# Editing a nanobody against an NTF2 family protein

The target is a nuclear transport factor 2 (NTF2) family protein from Brochothrix thermosphacta, or possibly one domain of it.

Target sequence: MTIQLPDSVRNYFQASNTYESDILLDCFVEDAIFDDIGTIYTGRVAIKNHLVQENNDLNTHTSILKGVKVKDDYLVTAKVSGDFAGSPINFNFLFTTKNEKISKIKISLVD

The binder, a 113-residue nanobody, starts as: DVQLVESGGGLVQPGGSLRLSCAASESISISYQMAWYRQGPGEQRELVAVITGDGVTNYADSVKGRFTISRDNAKNMVYLLMSNLRPEDTAVYYCNRLFKGPWGQGTQVTVSS

Folding the sequences together gives this model.
Amino acid sequence: MTIQLPDSVRNYFQASNTYESDILLDCFVEDAIFDDIGTIYTGRVAIKNHLVQENNDLNTHTSILKGVKVKDDYLVTAKVSGDFAGSPINFNFLFTTKNEKISKIKISLVD
Amino acid sequence: DVQLVESGGGLVQPGGSLRLSCAASESISISYQMAWYRQGPGEQRELVAVITGDGVTNYADSVKGRFTISRDNAKNMVYLLMSNLRPEDTAVYYCNRLFKGPWGQGTQVTVSS
């Protein structure tokens, strides 16, 4: 399914699945916020480091199921698989963009 | 290292309520995200609810509005209040730190007329 997501959001998922840390870093504004089910990471370097470490530790893969625009944000439902309890699990990723880059991601359980 | 013991399950009619409890063998740090999972007959274990150390909650669509997760850090307890139960909620319910194993024995919830 091709959905009308910003380049930064599409690149986020691509780079996350291929562990391309430079591309992943470039998806975010400098002071971006990553809310990982209530755990907050601030700044794109901290976000990139968390994602790379988690992907390596858990051997994660994320498949987009659906993407919609919600007001000024983008809500992506995706299946995350990996070496963790309860895998695979569907999550909602709520993306906020600024200057065509990601300024915030909030991950939550599917509504 | 941390042992979690689930209890409070049982047989209940559709529309009924149950409160599940999860007792931890040691202090549940405010930094721990705690979760309830369930596994129905022939199904994979699914994440049902998550609560952060400071009380932020998240729920799966299938239970939103009917289930409430809570925690009492002073008592090392996590709870799941289930209301308006349906036959589809029949499962073994497990408590754990989010994304952690190993699993305990769980507590059986059976919703049947």

The target site combines the Asp36–Ile40 stretch, helical residues Glu54, Asp57 and Leu58, the Phe84–Gly86 loop, strand residues Ile89 and Phe91, and the Ile107–Asp111 tail. Numbering runs sequentially along each chain and follows no antibody scheme.

Every structure and binding outcome here is computed, not measured. Each variant is compared with the parent, the best design up to that point. Edits are always in the binder, whose variable loops are called CDR1, CDR2 and CDR3.

## 1. Leu98Tyr/Phe99Met

Q: Does Leu98Tyr/Phe99Met sacrifice binding strength?

A: Yes, predicted strength falls. These CDR3 edits put an aromatic ring at 98 and remove one at 99. Neither the starting design nor the variant docks reliably, so contacts cannot explain the loss.

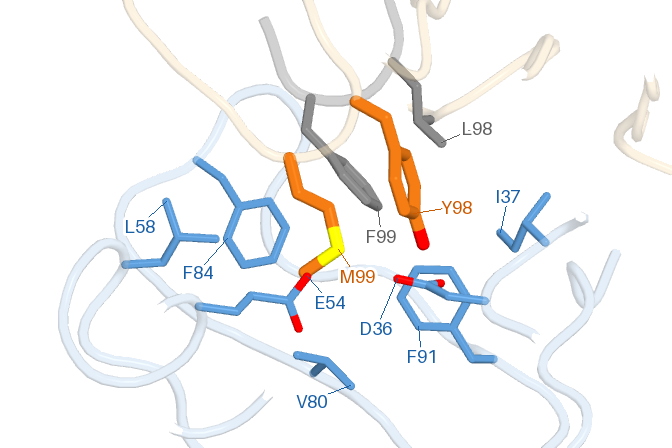
Leu98Tyr/Phe99Met is shown with target Ile37, Leu58, Phe84 and Phe91, with old side chains gray, new ones orange and target residues blue. Only one of the repeated predictions is pictured each time, with dashes for its possible hydrogen bonds; the text goes by what most predictions agree on, which may be fewer bonds.

## 2. Leu98Thr

Q: Does Leu98Thr make the binder bind the target better?

A: No, it is predicted to bind worse. Threonine is shorter and more polar than leucine, but with placement still uncertain, no particular contact can be blamed. The starting design remains the parent.

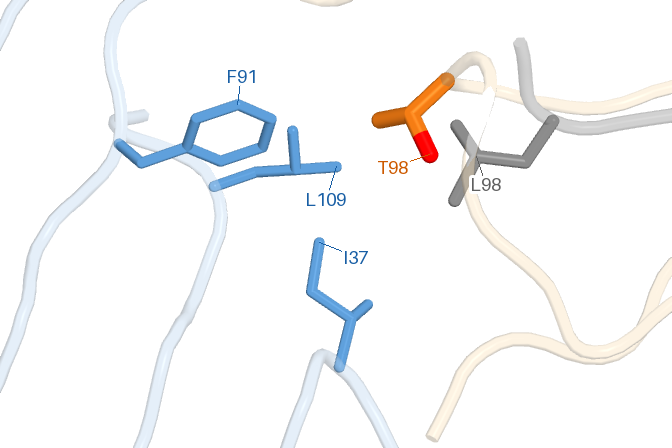
Leu98Thr is shown with target Ile37, Phe91 and Leu109.

## 3. Thr52Ser/Val56Asn/Lys100Tyr

Q: After Thr52Ser/Val56Asn/Lys100Tyr, how well does this binder bind?

A: Far better than before, by prediction, and a well-defined complex appears. In CDR2, Ser52 and Asn56 both rest against target Gly38 and hydrogen-bond to its backbone. Glycine has no side chain, which plausibly lets compact polar groups approach. In CDR3, Tyr100 only grazes target Ala85. No edit can take the credit alone, and all three carry forward.

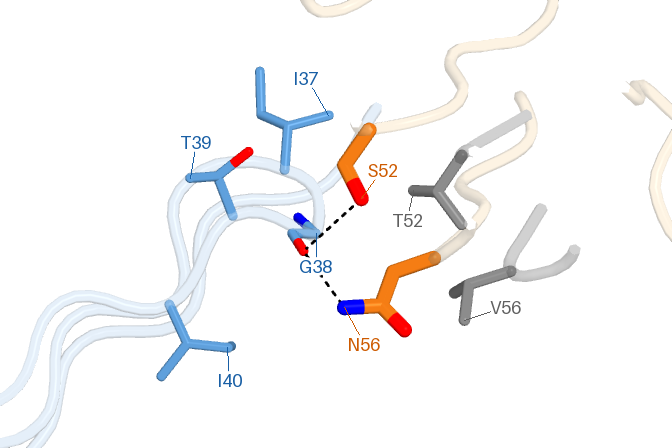
Thr52Ser/Val56Asn is shown with target Ile37, Gly38, Thr39 and Ile40.

## 4. Val50Leu

Q: Does Val50Leu cost binding strength?

A: Yes, the predicted loss is large. The parent's Val50, in CDR2, nestles against target Ile37 and Leu109; with leucine, the binder has no dependable placement. Both residues are hydrophobic, so shape is the likely issue: the longer leucine may not fit where valine does.

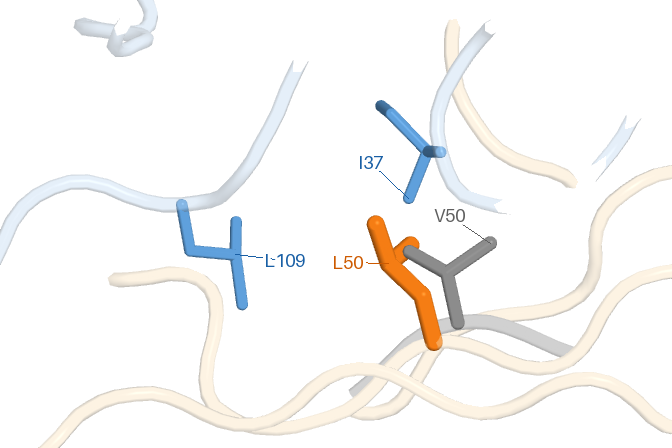
Val50Leu is shown with target Ile37 and Leu109.

## 5. Leu98Met

Q: Does Leu98Met improve binding?

A: No, predicted binding is much worse, and the docking becomes uncertain. Leu98 only brushes target Ile37, too little to explain such a drop. Since threonine also fares worse here, leucine may help shape CDR3.

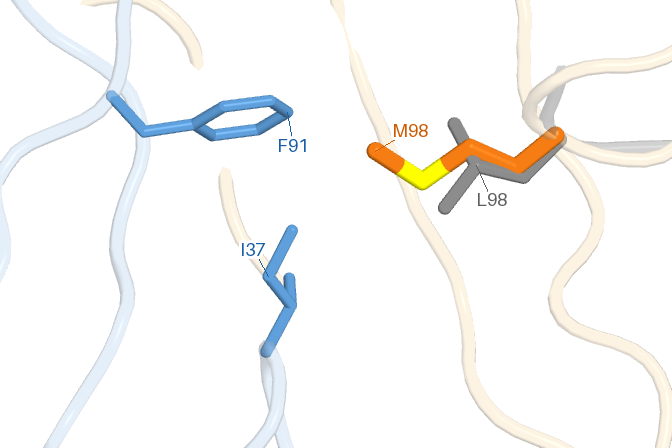
Leu98Met is shown with target Ile37 and Phe91.

## 6. Gln33Lys

Q: How well does the binder bind after Gln33Lys?

A: Better than before, in the prediction. Gln33, in CDR1, hydrogen-bonds to target Thr39 and to the backbone of target Asp36 and Ile37. Lysine keeps the Asp36 backbone bond, adds a salt bridge to that aspartate and lies against Ile37.

The charge pairing seems to outweigh the lost hydrogen bonds, including one between binder Tyr37 and the backbone of target Ala85. Lys33 joins the parent.

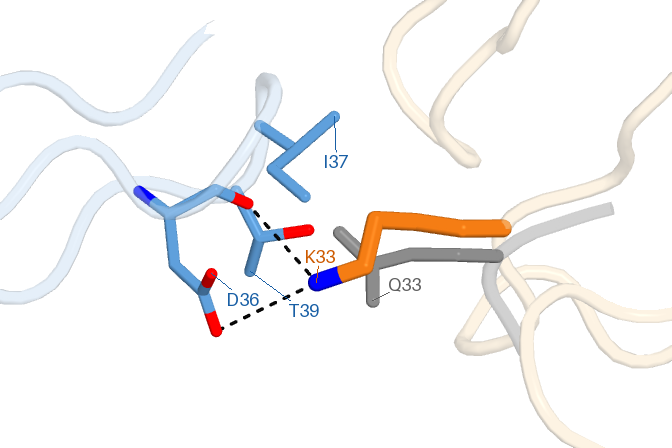
Gln33Lys is shown with target Asp36, Ile37 and Thr39.

## 7. Asn56Tyr/Phe99Asn

Q: Does Asn56Tyr/Phe99Asn sacrifice binding strength?

A: Yes, predicted strength drops sharply, and no reliable complex remains. The parent's Asn56 bonds to target Gly38. Its Phe99 sits among target Leu58, Phe84, Ile89 and Phe91 and makes a main-chain hydrogen bond with target Ala85. A bulky ring may crowd the glycine, or a polar amide may suit the hydrophobic cluster poorly; the two effects cannot be separated.

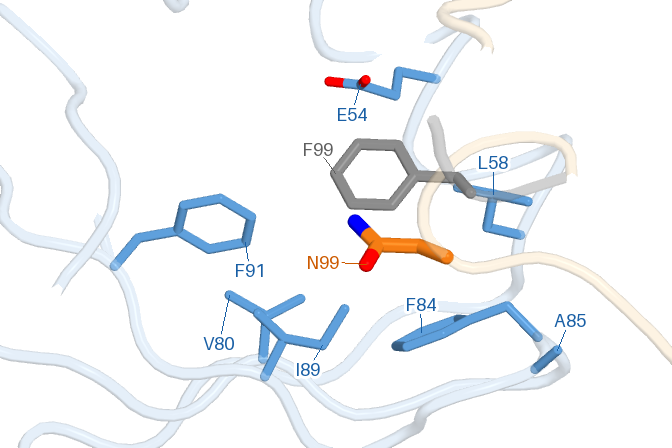
Phe99Asn is shown with target Leu58, Phe84, Ala85, Ile89 and Phe91.

## 8. Tyr100Leu/Gly101Ala

Q: Does Tyr100Leu/Gly101Ala make the binder bind better?

A: No, it is expected to bind much worse, with no settled position on the target. In the current parent, Tyr100 leans on target Leu58 and Gly101 skims target Ala85. The variant gives up a broad ring and some backbone freedom in CDR3, and either could matter.

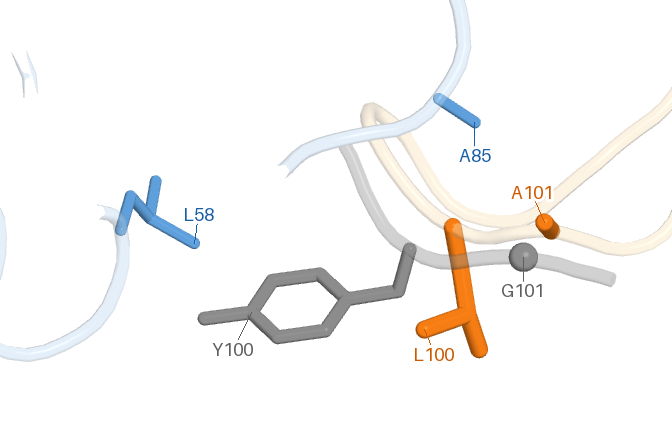
Tyr100Leu/Gly101Ala is shown with target Leu58 and Ala85.

## 9. Val50Ala/Phe99Tyr/Gly101Glu

Q: After Val50Ala/Phe99Tyr/Gly101Glu, how well does this binder bind?

A: Probably far less well, as the model cannot place it with confidence. Alanine offers target Ile37 and Leu109 less surface than valine does. Tyrosine adds a hydroxyl to the ring in the hydrophobic cluster, and glutamate puts a charge where glycine lies near target Ala85. Any of these could contribute.

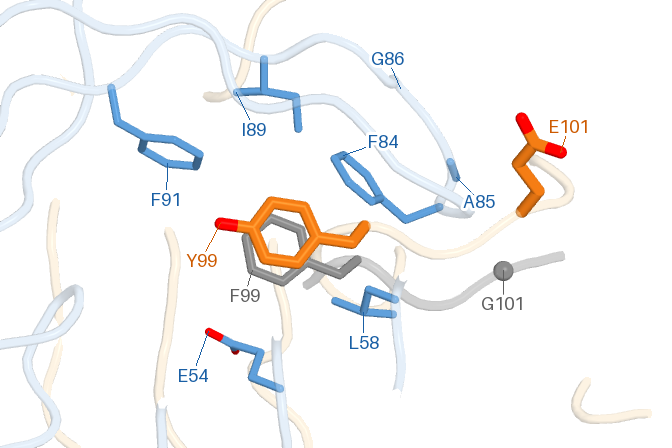
Phe99Tyr/Gly101Glu is shown with target Glu54, Leu58, Phe84, Ala85 and Phe91.

## 10. Tyr32Asp

Q: Is binding strength lost with Tyr32Asp?

A: Yes, predicted binding weakens. Neither residue at this CDR1 position touches the target consistently, so contacts give no explanation. Tyrosine might support the loop, or the added negative charge might be unwelcome facing an acidic site.

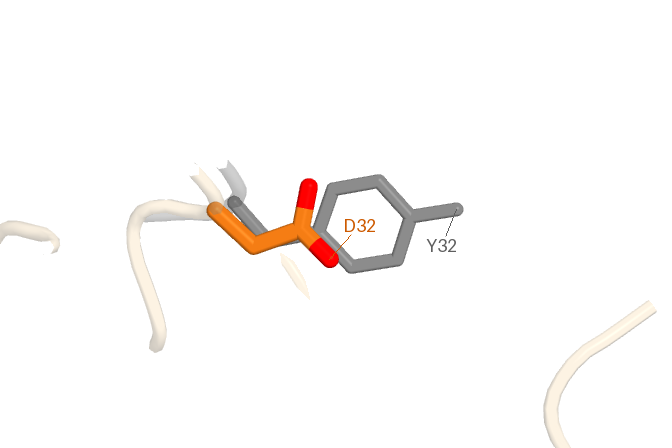
Tyr32Asp is shown, with no target residue near enough to draw.

## 11. Lys33Ile/Tyr59Leu/Leu98Glu

Q: Does Lys33Ile/Tyr59Leu/Leu98Glu strengthen binding?

A: No, computed binding is far worse, and the docking is unreliable. Isoleucine cannot make Lys33's salt bridge with target Asp36. Binder Tyr59, in CDR2, and Leu98 have only glancing contact with target Leu109 and Ile37, respectively. The missing charge pair is a plausible cause, though other replacements at 98 hurt on their own.

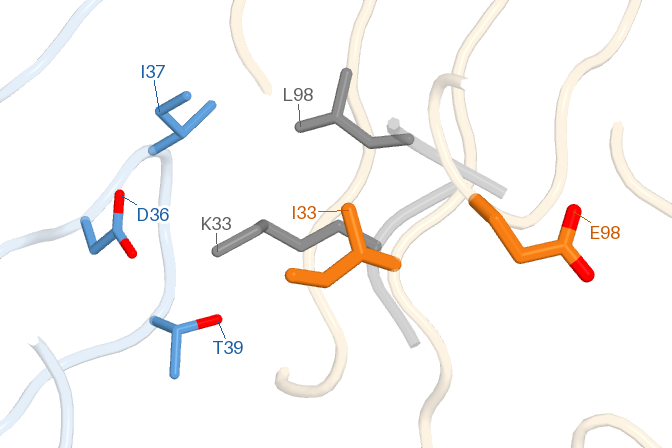
Lys33Ile/Leu98Glu is overlaid on the parent's pose, with target Asp36, Ile37 and Thr39.

## 12. Asn58Leu/Phe99Leu

Q: With Asn58Leu/Phe99Leu, how well does the binder bind?

A: Much less well, by prediction, and its placement becomes doubtful. Binder Asn58, in CDR2, fits against target Ile37, Ser108 and Leu109; leucine is similar in size but lacks the polar amide. At 99, leucine stays hydrophobic but may fill the space beside target Phe84 and Phe91 less well than a ring. Neither effect is isolated.

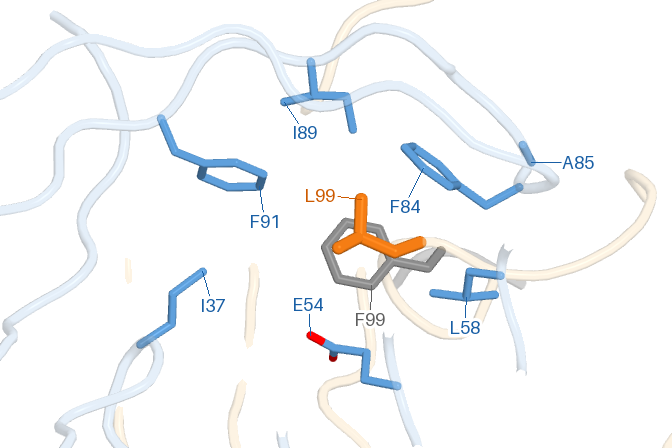
Phe99Leu is shown with target Leu58, Phe84, Ile89 and Phe91.

## 13. Asn56Asp

Q: Does Asn56Asp sacrifice binding strength?

A: Yes, a great deal in the prediction. Asp56 loses the hydrogen bond to target Gly38 and hardly reaches that residue. A new bond from binder Asn58 to the backbone of target Leu109 does not compensate. Aspartate has nearly asparagine's shape but is charged and cannot donate a side-chain hydrogen bond, suggesting that this spot needs a compact, neutral donor.

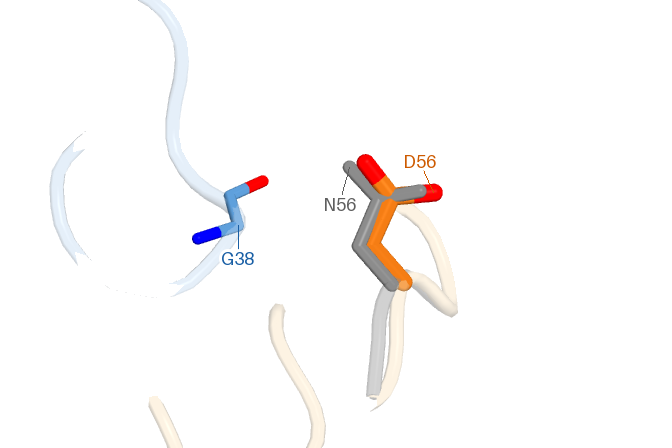
Asn56Asp is shown with target Gly38.

## 14. Asn58Ser

Q: Does Asn58Ser make the binder bind the target better?

A: No, predicted binding falls steeply. Close contact with target Ile37, Ser108 and Leu109 dwindles to a light touch, and binder Ser52 loses its hydrogen bond to target Gly38. Serine seems too short to keep CDR2 seated, though the result with leucine hints that bulk alone may not suffice.

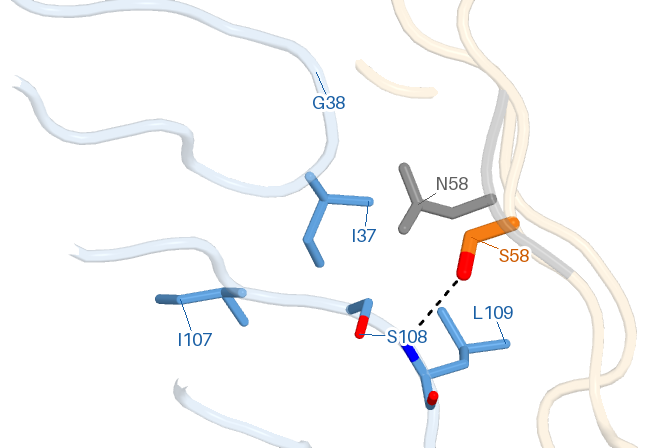
Asn58Ser is shown with target Ile37, Gly38, Ser108 and Leu109.

## 15. Asn58Ile/Phe99Ile/Tyr100Met

Q: After Asn58Ile/Phe99Ile/Tyr100Met, how well does this binder bind?

A: Far less well, the model suggests, with no trustworthy docking. The amide beside target Ser108 and Leu109 is gone, as are both CDR3 rings that meet target Leu58. All the replacements are hydrophobic, so hydrophobicity alone appears insufficient, but the loss cannot be assigned to one edit.

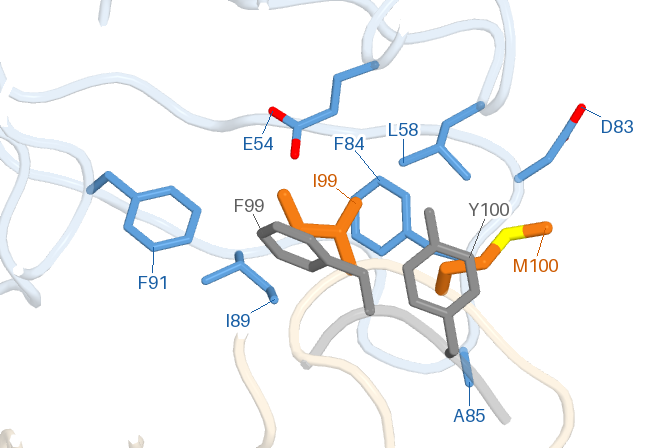
Phe99Ile/Tyr100Met is shown with target Leu58, Phe84, Ile89 and Phe91.

## 16. Lys33Arg/Ser52Asn/Gly101Lys

Q: Does Lys33Arg/Ser52Asn/Gly101Lys give up binding strength?

A: Yes, the predicted loss is large. Arg33 keeps the bonds to target Asp36 and adds a salt bridge to target Glu54, but no longer lies against target Ile37. Lys101 reaches target Asp83.

Meanwhile, Asn52 bonds to the backbone of target Ile37 instead of Gly38, and binder Asn56 loses its Gly38 bond too. Disrupting that pair may outweigh the extra salt bridge, although no edit is tested alone.

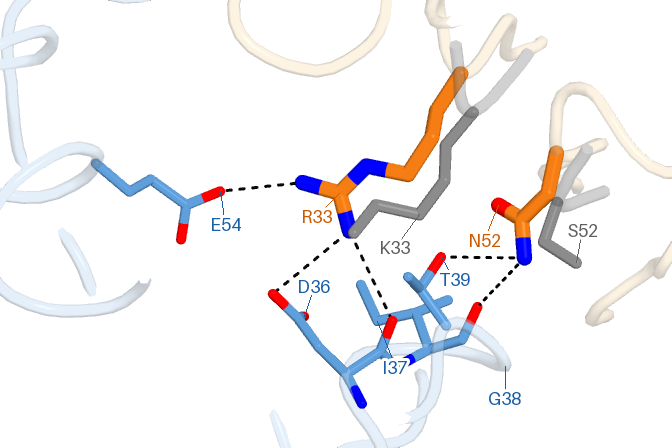
Lys33Arg/Ser52Asn is shown with target Asp36, Ile37, Gly38 and Glu54.

## 17. Ile30Ser/Gly101Ser

Q: Does Ile30Ser/Gly101Ser make the binder bind better?

A: Yes, predicted binding goes up, and both edits are kept. Position 30, in CDR1, makes no lasting target contact before or after, and Ser101 only grazes target Ala85, as glycine does.

The changes lie elsewhere. Binder Tyr100 gains a hydrogen bond to target Asp57, and binder Tyr37 meets target Ile89. Binder Asn58 loses contact with target Leu109, while Phe99 loses its contact with Ile89 and its main-chain bond to Ala85. The interface seems to resettle, but the contacts do not show which serine is responsible.

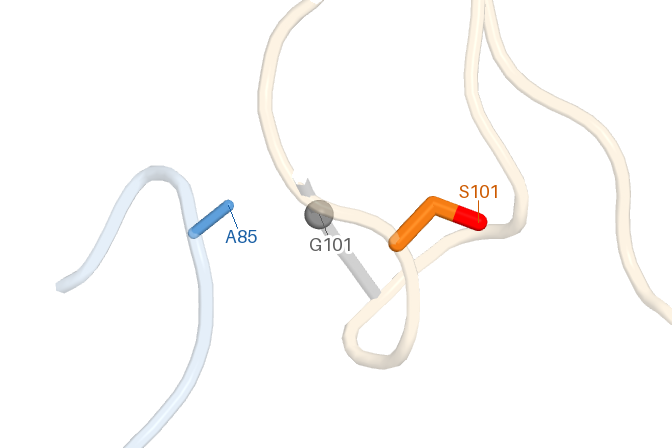
Gly101Ser is shown with target Ala85.

## The best design

Variant 17 is the best overall, with a confidently modelled interface and far better predicted binding than the start. It carries Ile30Ser/Gln33Lys/Thr52Ser/Val56Asn/Lys100Tyr/Gly101Ser.

Final sequence: DVQLVESGGGLVQPGGSLRLSCAASESISSSYKMAWYRQGPGEQRELVAVISGDGNTNYADSVKGRFTISRDNAKNMVYLLMSNLRPEDTAVYYCNRLFYSPWGQGTQVTVSS

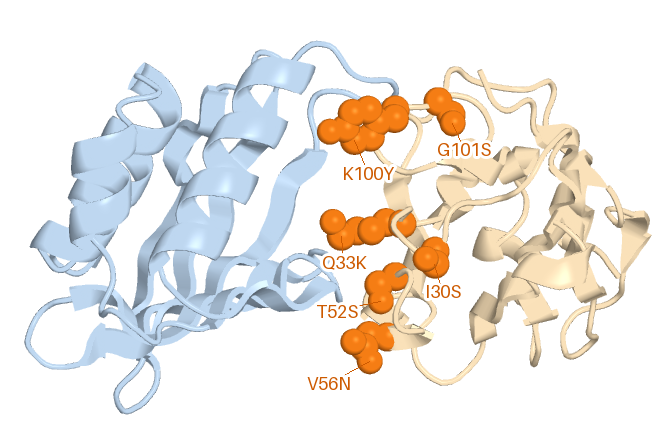
The final complex shows the target in pale blue, the binder in pale orange and the side chains that differ from the start as orange spheres.

## What this target wants

Along target Asp36–Gly38, the predictions favor a positive charge and compact, neutral hydrogen-bonding groups. Binder Lys33 pairs with Asp36, while Ser52 and Asn56 hold the Gly38 backbone. Around target Ile37, they favor a close fit from binder Val50 and Asn58, with Val50 also reaching target Leu109.

In CDR3, the favored designs carry aromatic rings. Binder Phe99 meets target Leu58, Phe84 and Phe91, and Tyr100 meets target Leu58 and Asp57. Neither position is edited alone, so this preference is less certain. The unedited framework adds hydrophobic surface: binder Tyr37 against target Ile89, Leu47 against target Ile89, Phe91 and Leu109, and Trp103 against target Ala85 and Gly86. Binder Asp61 sits near the like-charged target Asp111, a possible liability that remains untested.

The predictions argue against lengthening binder Val50, shortening Asn58, putting a negative charge at 32 or 56, and replacing Leu98 despite its minimal contact. Above all, they favor keeping the bonds to target Gly38 and the CDR3 rings while placing a positive charge beside target Asp36.